The target was a STAS domain-containing protein from Phytohabitans houttuyneae.

Target sequence: MIFSHQVRKTPDAVQVLLSGEIDLAVKKELHDVLHDVVAASPTVTEVDLREVTFLDCTGIGELVGAYLDARRRGQILIVTRPQAFVREVLDLVNTLTLLTSRPAALVGGDVQTRAPSPCP

Starting minibinder sequence: QETLRKEFKDEVKEEIDKRVSSKQQERIEEVFDTLADKFEKLIEKGGNPTYAKYYIRFLESLADLILKLVN

The predicted pose of the binder on its target:
Amino acid sequence: MIFSHQVRKTPDAVQVLLSGEIDLAVKKELHDVLHDVVAASPTVTEVDLREVTFLDCTGIGELVGAYLDARRRGQILIVTRPQAFVREVLDLVNTLTLLTSRPAALVGGDVQTRAPSPCP
Amino acid sequence: QETLRKEFKDEVKEEIDKRVSSKQQERIEEVFDTLADKFEKLIEKGGNPTYAKYYIRFLESLADLILKLVN
Repeated sequence: MIFSHQVRKTPDAVQVLLSGEIDLAVKKELHDVLHDVVAASPTVTEVDLREVTFLDCTGIGELVGAYLDARRRGQILIVTRPQAFVREVLDLVNTLTLLTSRPAALVGGDVQTRAPSPCP
Repeated sequence: QETLRKEFKDEVKEEIDKRVSSKQQERIEEVFDTLADKFEKLIEKGGNPTYAKYYIRFLESLADLILKLVN
């Protein structure tokens, strides 16, 4: 219900665990947390949604923005463990494949795919 | 629910009429309705009355995003 985040670090990855409901009210906190993690230049950032119960277009925009920022820096950002409802929301706006796909090759490779905007 | 959907859609139509061609306006309205319909079906499938407030929050975020994109 109440939004919160937790960051866990390992030598090669950072896990951002998000909890609660994600909308405009938490946009700045979510943006800052993702930006700070990506700016610290981990090889992999995992954004774990297992405790996220709601996600709207604001939250999707922040996730896509962080994904693109990581890619620009030669990093991988991947979303993991969306609950059934949240997974359906990501799918209806055509961001599920983009955000949940793990590249088979190198960090920062040319894994450009045909990806739609996070919302129209 | 239907009243608020209409209000958000009317807000989008009013603003984009000033900024985009009528062809683009028709496309944007179609995307709004398509995503609103898909989200509505998703929350009806759940049957949880809490999901009704998610519909309104989702529609508001969709309208806000559209308006930022045409700005």

All structures and effects on binding described here were computed with a model rather than measured.

The first variant mutated binder tyrosine 54 to asparagine, serine 61 to glutamate and leucine 69 to methionine, and was predicted to be severely damaging. In the starting design, Tyr54 hydrogen-bonded to target Glu21 and packed against it and target Phe54 and Phe85. Ser61 lay against target Asp56 and Cys57, hydrogen-bonding to the Cys57 backbone, while Leu69 touched target Pro120. The variant could not be placed reliably on the target. Losing an aromatic ring and putting an acid beside Asp56 were both plausible causes. The starting sequence remained the working design.

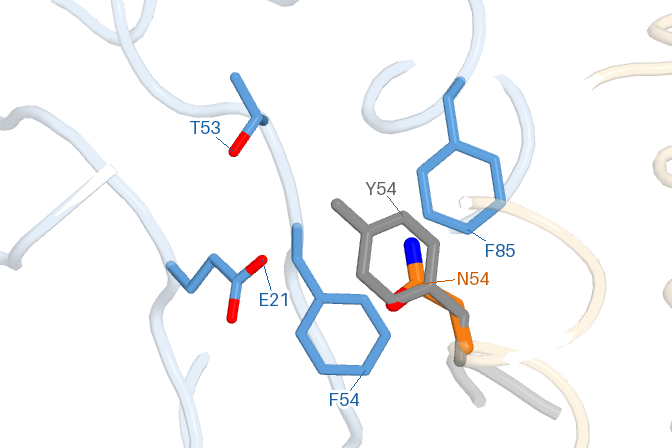
Binder tyrosine 54 to asparagine beside target Glu21, Thr53, Phe54 and Phe85, with the old side chain in gray, the new one in orange and target residues in blue. Dashes in these pictures mark polar contacts in a single prediction; the text follows the consensus of the predictions, so the two can differ.

Mutating binder lysine 53 to arginine was computed to be unfavorable. Neither side chain made a persistent contact with the target, and the positive charge was conserved, so the contacts did not explain the loss. Lys53 was retained.

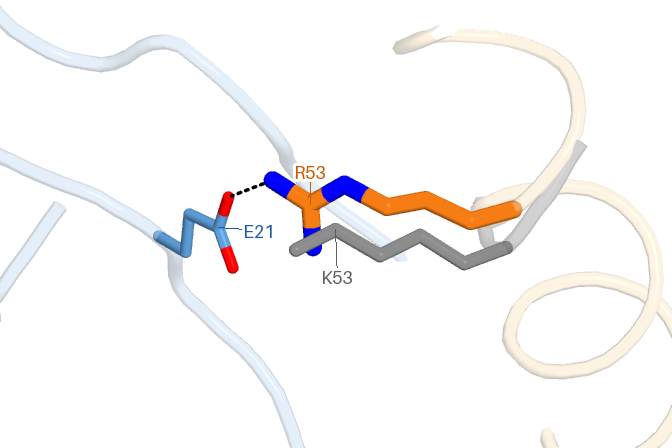
Binder lysine 53 to arginine, shown with target Glu21.

With binder leucine 35 changed to aspartate, phenylalanine 39 to glutamate and tyrosine 51 to tryptophan, predicted affinity fell sharply. Leu35 had rested on target Pro120, Phe39 on target Phe85, Val89 and Leu92, and Tyr51 on Phe85. No dependable binding arrangement emerged. Carboxylates are costly to bury against nonpolar side chains, which may explain the result, although the bulkier tryptophan could also have contributed. The variant was discarded.

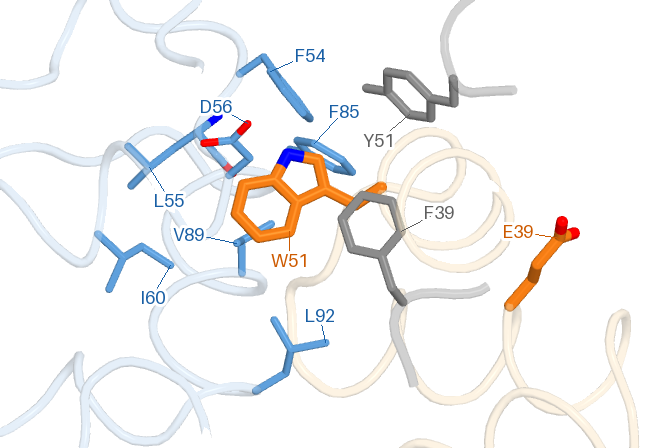
Binder phenylalanine 39 to glutamate and tyrosine 51 to tryptophan, overlaid on the working design's pose near target Phe54, Phe85, Val89 and Leu92.

Changing binder lysine 45 to arginine together with serine 61 to arginine was predicted to be highly damaging. Lys45 had only grazed target Glu88, whereas Ser61 fitted against target Asp56 and Cys57. The variant's position on the target was uncertain, and it was dropped. Both glutamate and arginine at binder position 61 had now accompanied large losses, suggesting a limit on size whatever the charge, though neither was tested alone.

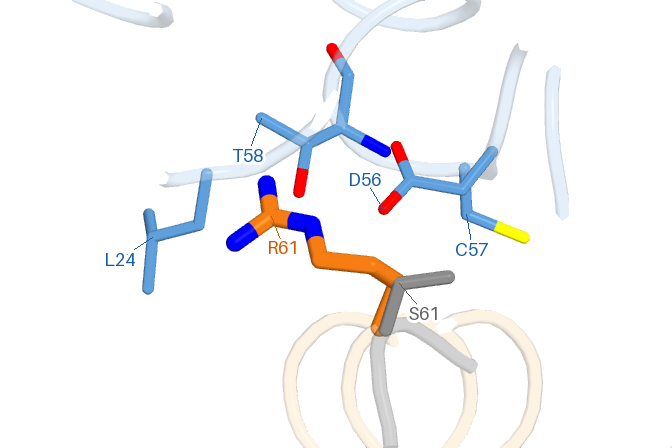
Binder serine 61 to arginine, overlaid on the working design's pose near target Leu24, Asp56, Cys57 and Thr58.

Predicted affinity rose when arginine 57, in the binder's third helix, was mutated to lysine. Like the arginine, Lys57 formed salt bridges with target Glu21 and Asp23 and packed on target Phe54. The unchanged partners left the gain unexplained, although the slimmer lysine may have fitted these acidic loop residues more easily. This variant became the working design.

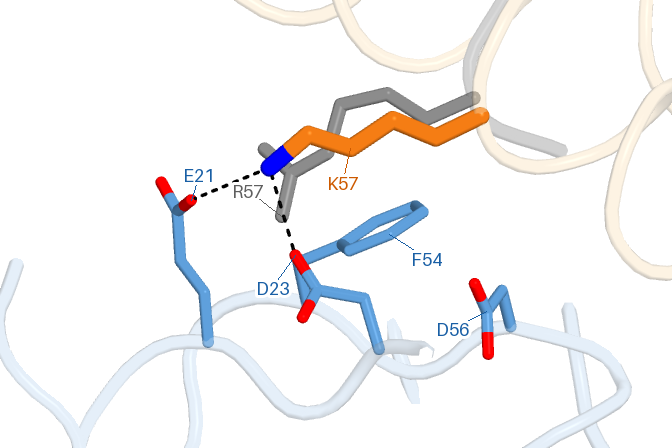
Binder arginine 57 to lysine with target Glu21, Asp23, Phe54 and Asp56.

The next variant, binder leucine 35 to glutamate with tyrosine 54 to phenylalanine, was computed to be strongly unfavorable. In the working design, Leu35 packed on target Leu92, and Tyr54 hydrogen-bonded to target Glu21. The variant yielded no trustworthy complex and was set aside. Phenylalanine kept the ring but lacked the hydroxyl for that bond, while glutamate brought negative charge to a hydrophobic contact. Either could have been responsible.

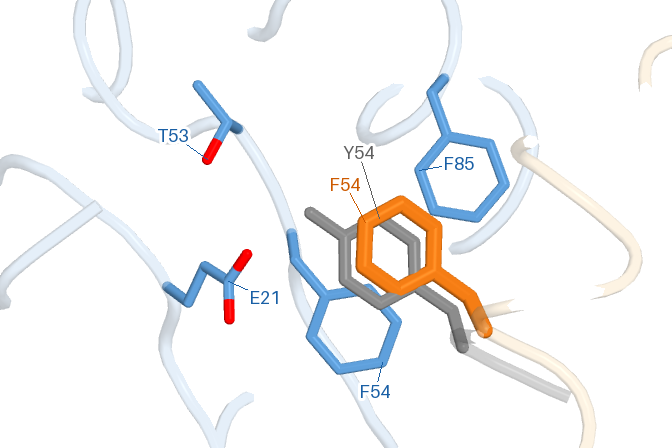
Binder tyrosine 54 to phenylalanine with target Glu21, Thr53, Phe54 and Phe85.

Binder phenylalanine 58 to tryptophan, introduced alone, was predicted to be very damaging. Phe58 had packed from the third helix against target Cys57 and Leu92, and with tryptophan the model found no convincing way to dock the binder. The larger indole ring probably did not fit that space, and Phe58 was kept.

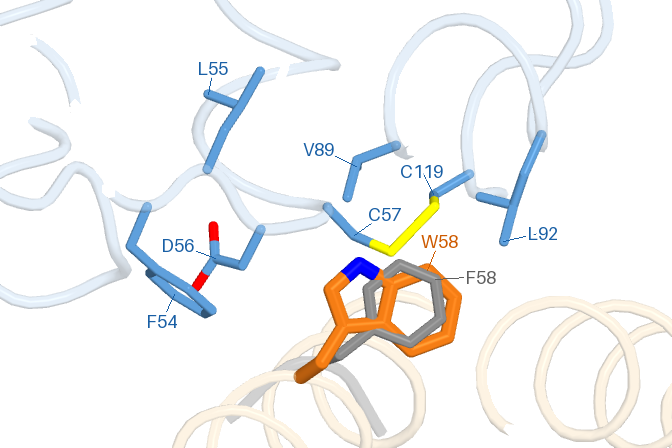
Binder phenylalanine 58 to tryptophan among target Phe54, Asp56, Cys57, Val89 and Leu92.

Combining binder tyrosine 51 to leucine, tyrosine 54 to alanine and phenylalanine 58 to methionine lowered predicted affinity steeply. Tyr51 had only brushed target Phe85, but Tyr54 had engaged target Glu21, Phe54 and Phe85, and Phe58 had contacted target Cys57 and Leu92. The variant had no well-defined placement and was rejected. Stripping these rings from the third helix presumably removed much of its packing surface.

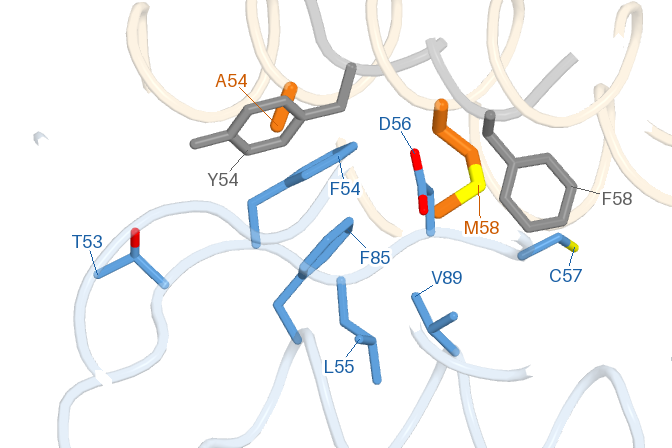
Binder phenylalanine 58 to methionine and tyrosine 54 to alanine with target Phe54, Asp56, Cys57, Phe85 and Val89.

On its own, binder phenylalanine 58 to methionine was also computed to be strongly unfavorable. The packing on target Cys57 and Leu92 gave way to an uncertain complex, so this mutation could have sufficed for the preceding loss. Since neither flexible methionine nor bulky tryptophan could substitute, the site appeared to need the shape of a phenyl ring as well as its hydrophobicity. Phe58 stayed.

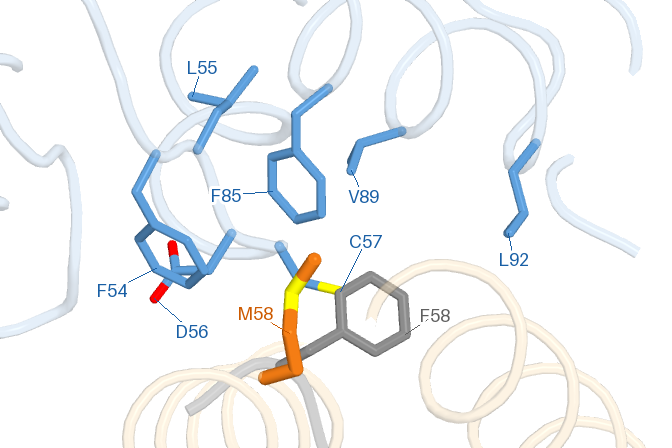
Binder phenylalanine 58 to methionine with target Phe54, Cys57, Phe85, Val89 and Leu92.

Mutation of binder lysine 68 to arginine was predicted to be tolerated, with essentially no change. Both residues placed a positive charge close to target Lys27, so any repulsion presumably persisted. The working design kept its lysine.

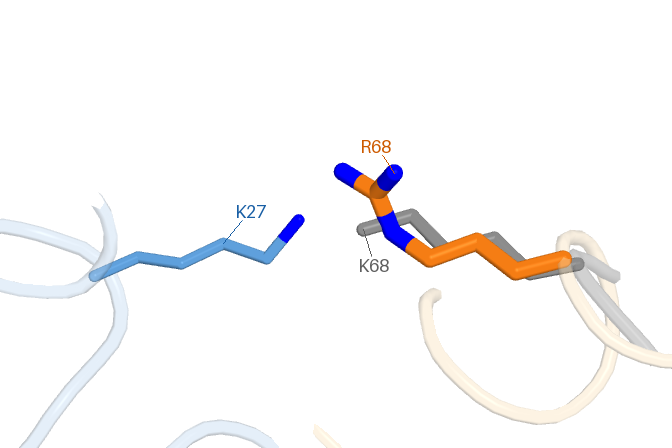
Binder lysine 68 to arginine beside target Lys27.

Binder isoleucine 16 to leucine, paired with glycine 46 to lysine, was predicted to be advantageous. Position 16, in the first helix, had no stable target contact before or after. Gly46, in the second helix, had none either, but Lys46 packed on target Phe85, while binder Leu42 lost a contact with target Val89. Lysine's long aliphatic stem can cover an aromatic ring, and it favors a helix more than glycine does. Either property may have helped, but a contribution from Leu16 could not be excluded. Both mutations entered the working design.

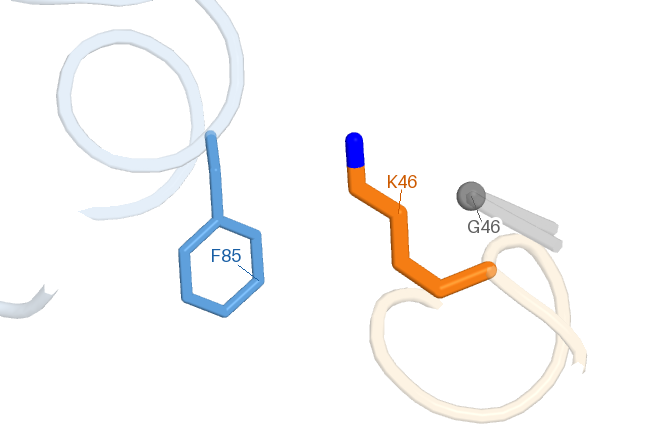
Binder glycine 46 to lysine beside target Phe85.

Predicted affinity held about level with binder leucine 35 to lysine and isoleucine 66 to leucine. Lys35 preserved the packing on target Leu92 and added a hydrogen bond to its backbone. Leu66 lightly touched target Cys119, whereas Ile66 had made no lasting contact. Unlike the acids tried at position 35, lysine could offer both a long nonpolar stem and a donor for a backbone carbonyl, which may explain why it was accommodated. The pair was not adopted.

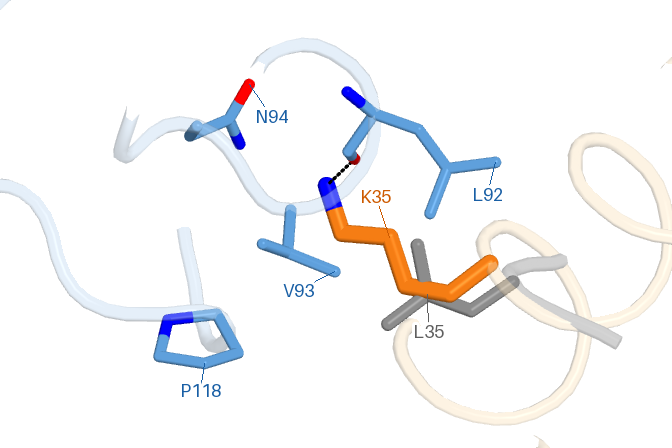
Binder leucine 35 to lysine with target Leu92, Val93, Asn94 and Pro118.

A variant carrying binder lysine 46 to glutamine, tyrosine 54 to aspartate and leucine 67 to valine was computed to be markedly unfavorable. Gln46 still packed on target Phe85, and position 67 remained without a steady partner. Asp54 touched target Phe54 but lost the tyrosine's contacts with target Glu21 and Phe85, including the hydrogen bond. Binder Tyr51 also left Phe85, while binder Phe58 gained target Asp56. A short acid near Glu21 seemed the likeliest cause, though it was not isolated. The working design was unchanged.

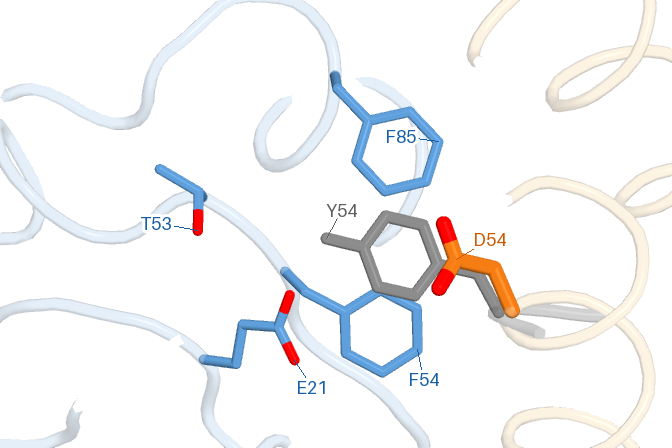
Binder tyrosine 54 to aspartate with target Glu21, Thr53, Phe54 and Phe85.

Mutating binder aspartate 17 to valine, leucine 35 to lysine and leucine 65 to methionine was computed to be favorable. Neither residue at position 17 contacted the target consistently. Lys35 again packed on target Leu92 and hydrogen-bonded to its backbone, now also touching target Pro120. Leu65 had contacted only target Cys57, whereas Met65 also reached target Ile60 and Pro118. In addition, binder Phe58 gained target Val89, and binder Leu69 gained Pro118. Because Lys35 had earlier appeared in a neutral variant, the longer reach of methionine was an attractive explanation, but the effects were not separated. All three mutations were carried forward.

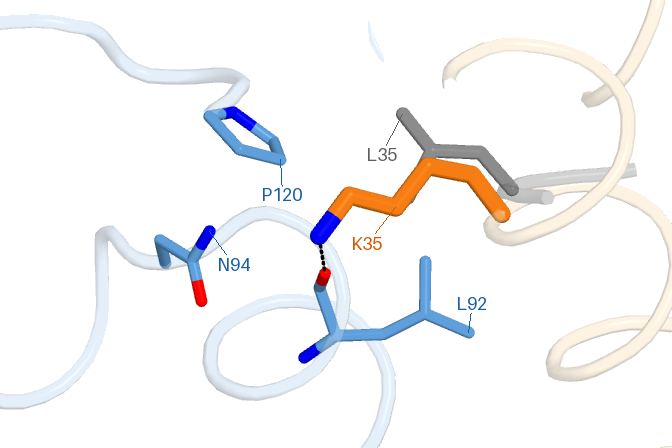
Binder leucine 35 to lysine with target Leu92, Asn94 and Pro120.

Binder tyrosine 51 to glutamate with lysine 53 to arginine was predicted to be tolerated, bringing no clear gain or loss. Glu51 gave up the tyrosine's packing on target Phe85, and Arg53 maintained a salt bridge to target Glu21 that Lys53 had by then acquired. Binder Tyr54 also lost Phe85, while binder Phe58 and Ile66 picked up target Asp56 and Cys119, respectively. The Tyr51 ring thus appeared dispensable in this setting, perhaps because the new contacts compensated. Neither mutation was kept.

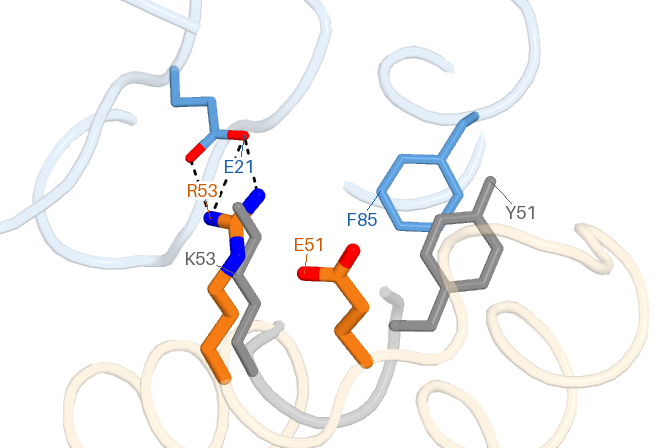
Binder lysine 53 to arginine and tyrosine 51 to glutamate with target Glu21 and Phe85.

Predicted affinity fell with binder phenylalanine 39 to alanine, lysine 53 to leucine and leucine 69 to phenylalanine. Ala39 barely reached target Leu92, where Phe39 had covered target Phe85, Val89 and Leu92. Leu53 lost the salt bridge to target Glu21, as did binder Lys57. Binder Tyr54 lost target Phe85, and binder Phe58 lost target Val93. Phe69 kept target Pro118 and added Ser117, binder Lys46 hydrogen-bonded to the backbone of target Thr53, and Phe58 touched target Asp56. These gains apparently did not offset the lost packing and charge pairing, and the variant was dropped.

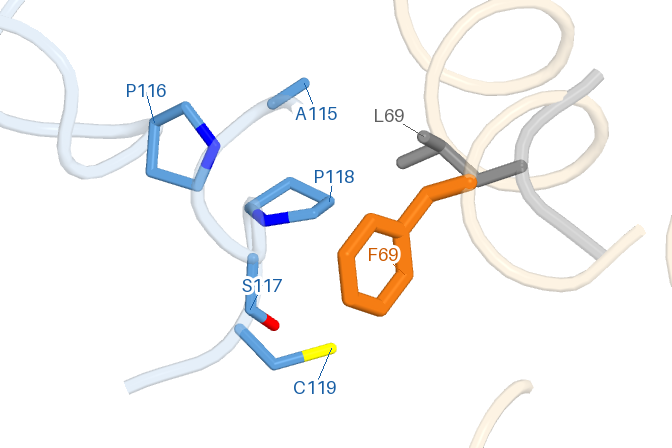
Binder leucine 69 to phenylalanine with target Pro116, Ser117, Pro118 and Cys119.

The best design overall was the variant that introduced Val17, Lys35 and Met65 on top of Leu16, Lys46 and Lys57. Its predicted affinity was far above that of the starting design, and its interface was modelled with confidence.

Final sequence: QETLRKEFKDEVKEELVKRVSSKQQERIEEVFDTKADKFEKLIEKKGNPTYAKYYIKFLESLADMILKLVN

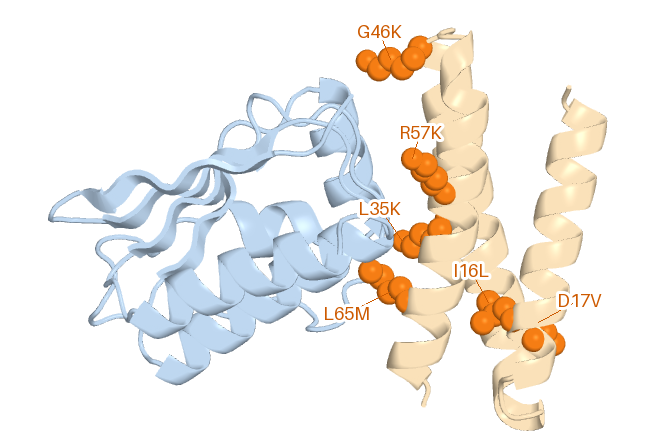
The final complex, with the target in pale blue, the binder in pale orange and side chains that differ from the start as orange spheres.

The predictions favored a binder whose second and third helices covered the target's hydrophobic Phe85, Val89, Leu92 and Cys57 while pairing with its acidic Glu21 and Asp23. The clearest preferences, established by single mutations, were phenylalanine at binder position 58 and lysine over arginine at 57. Combined mutations further supported phenylalanine at 39, tyrosine at 54 for both packing and hydrogen bonding, and a small serine at 61 against the target's Cys57 backbone. Around this core, the favored design used binder Lys53 at target Glu21, and long, flexible side chains at the edges: Lys35 on target Leu92, Lys46 on target Phe85 and Met65 toward target Ile60 and Pro118. The predictions argued against tryptophan or methionine at binder position 58 and, less directly, against acids at 35 or 39, long charged residues at 61, and any of the tested replacements for Phe39 or Tyr54.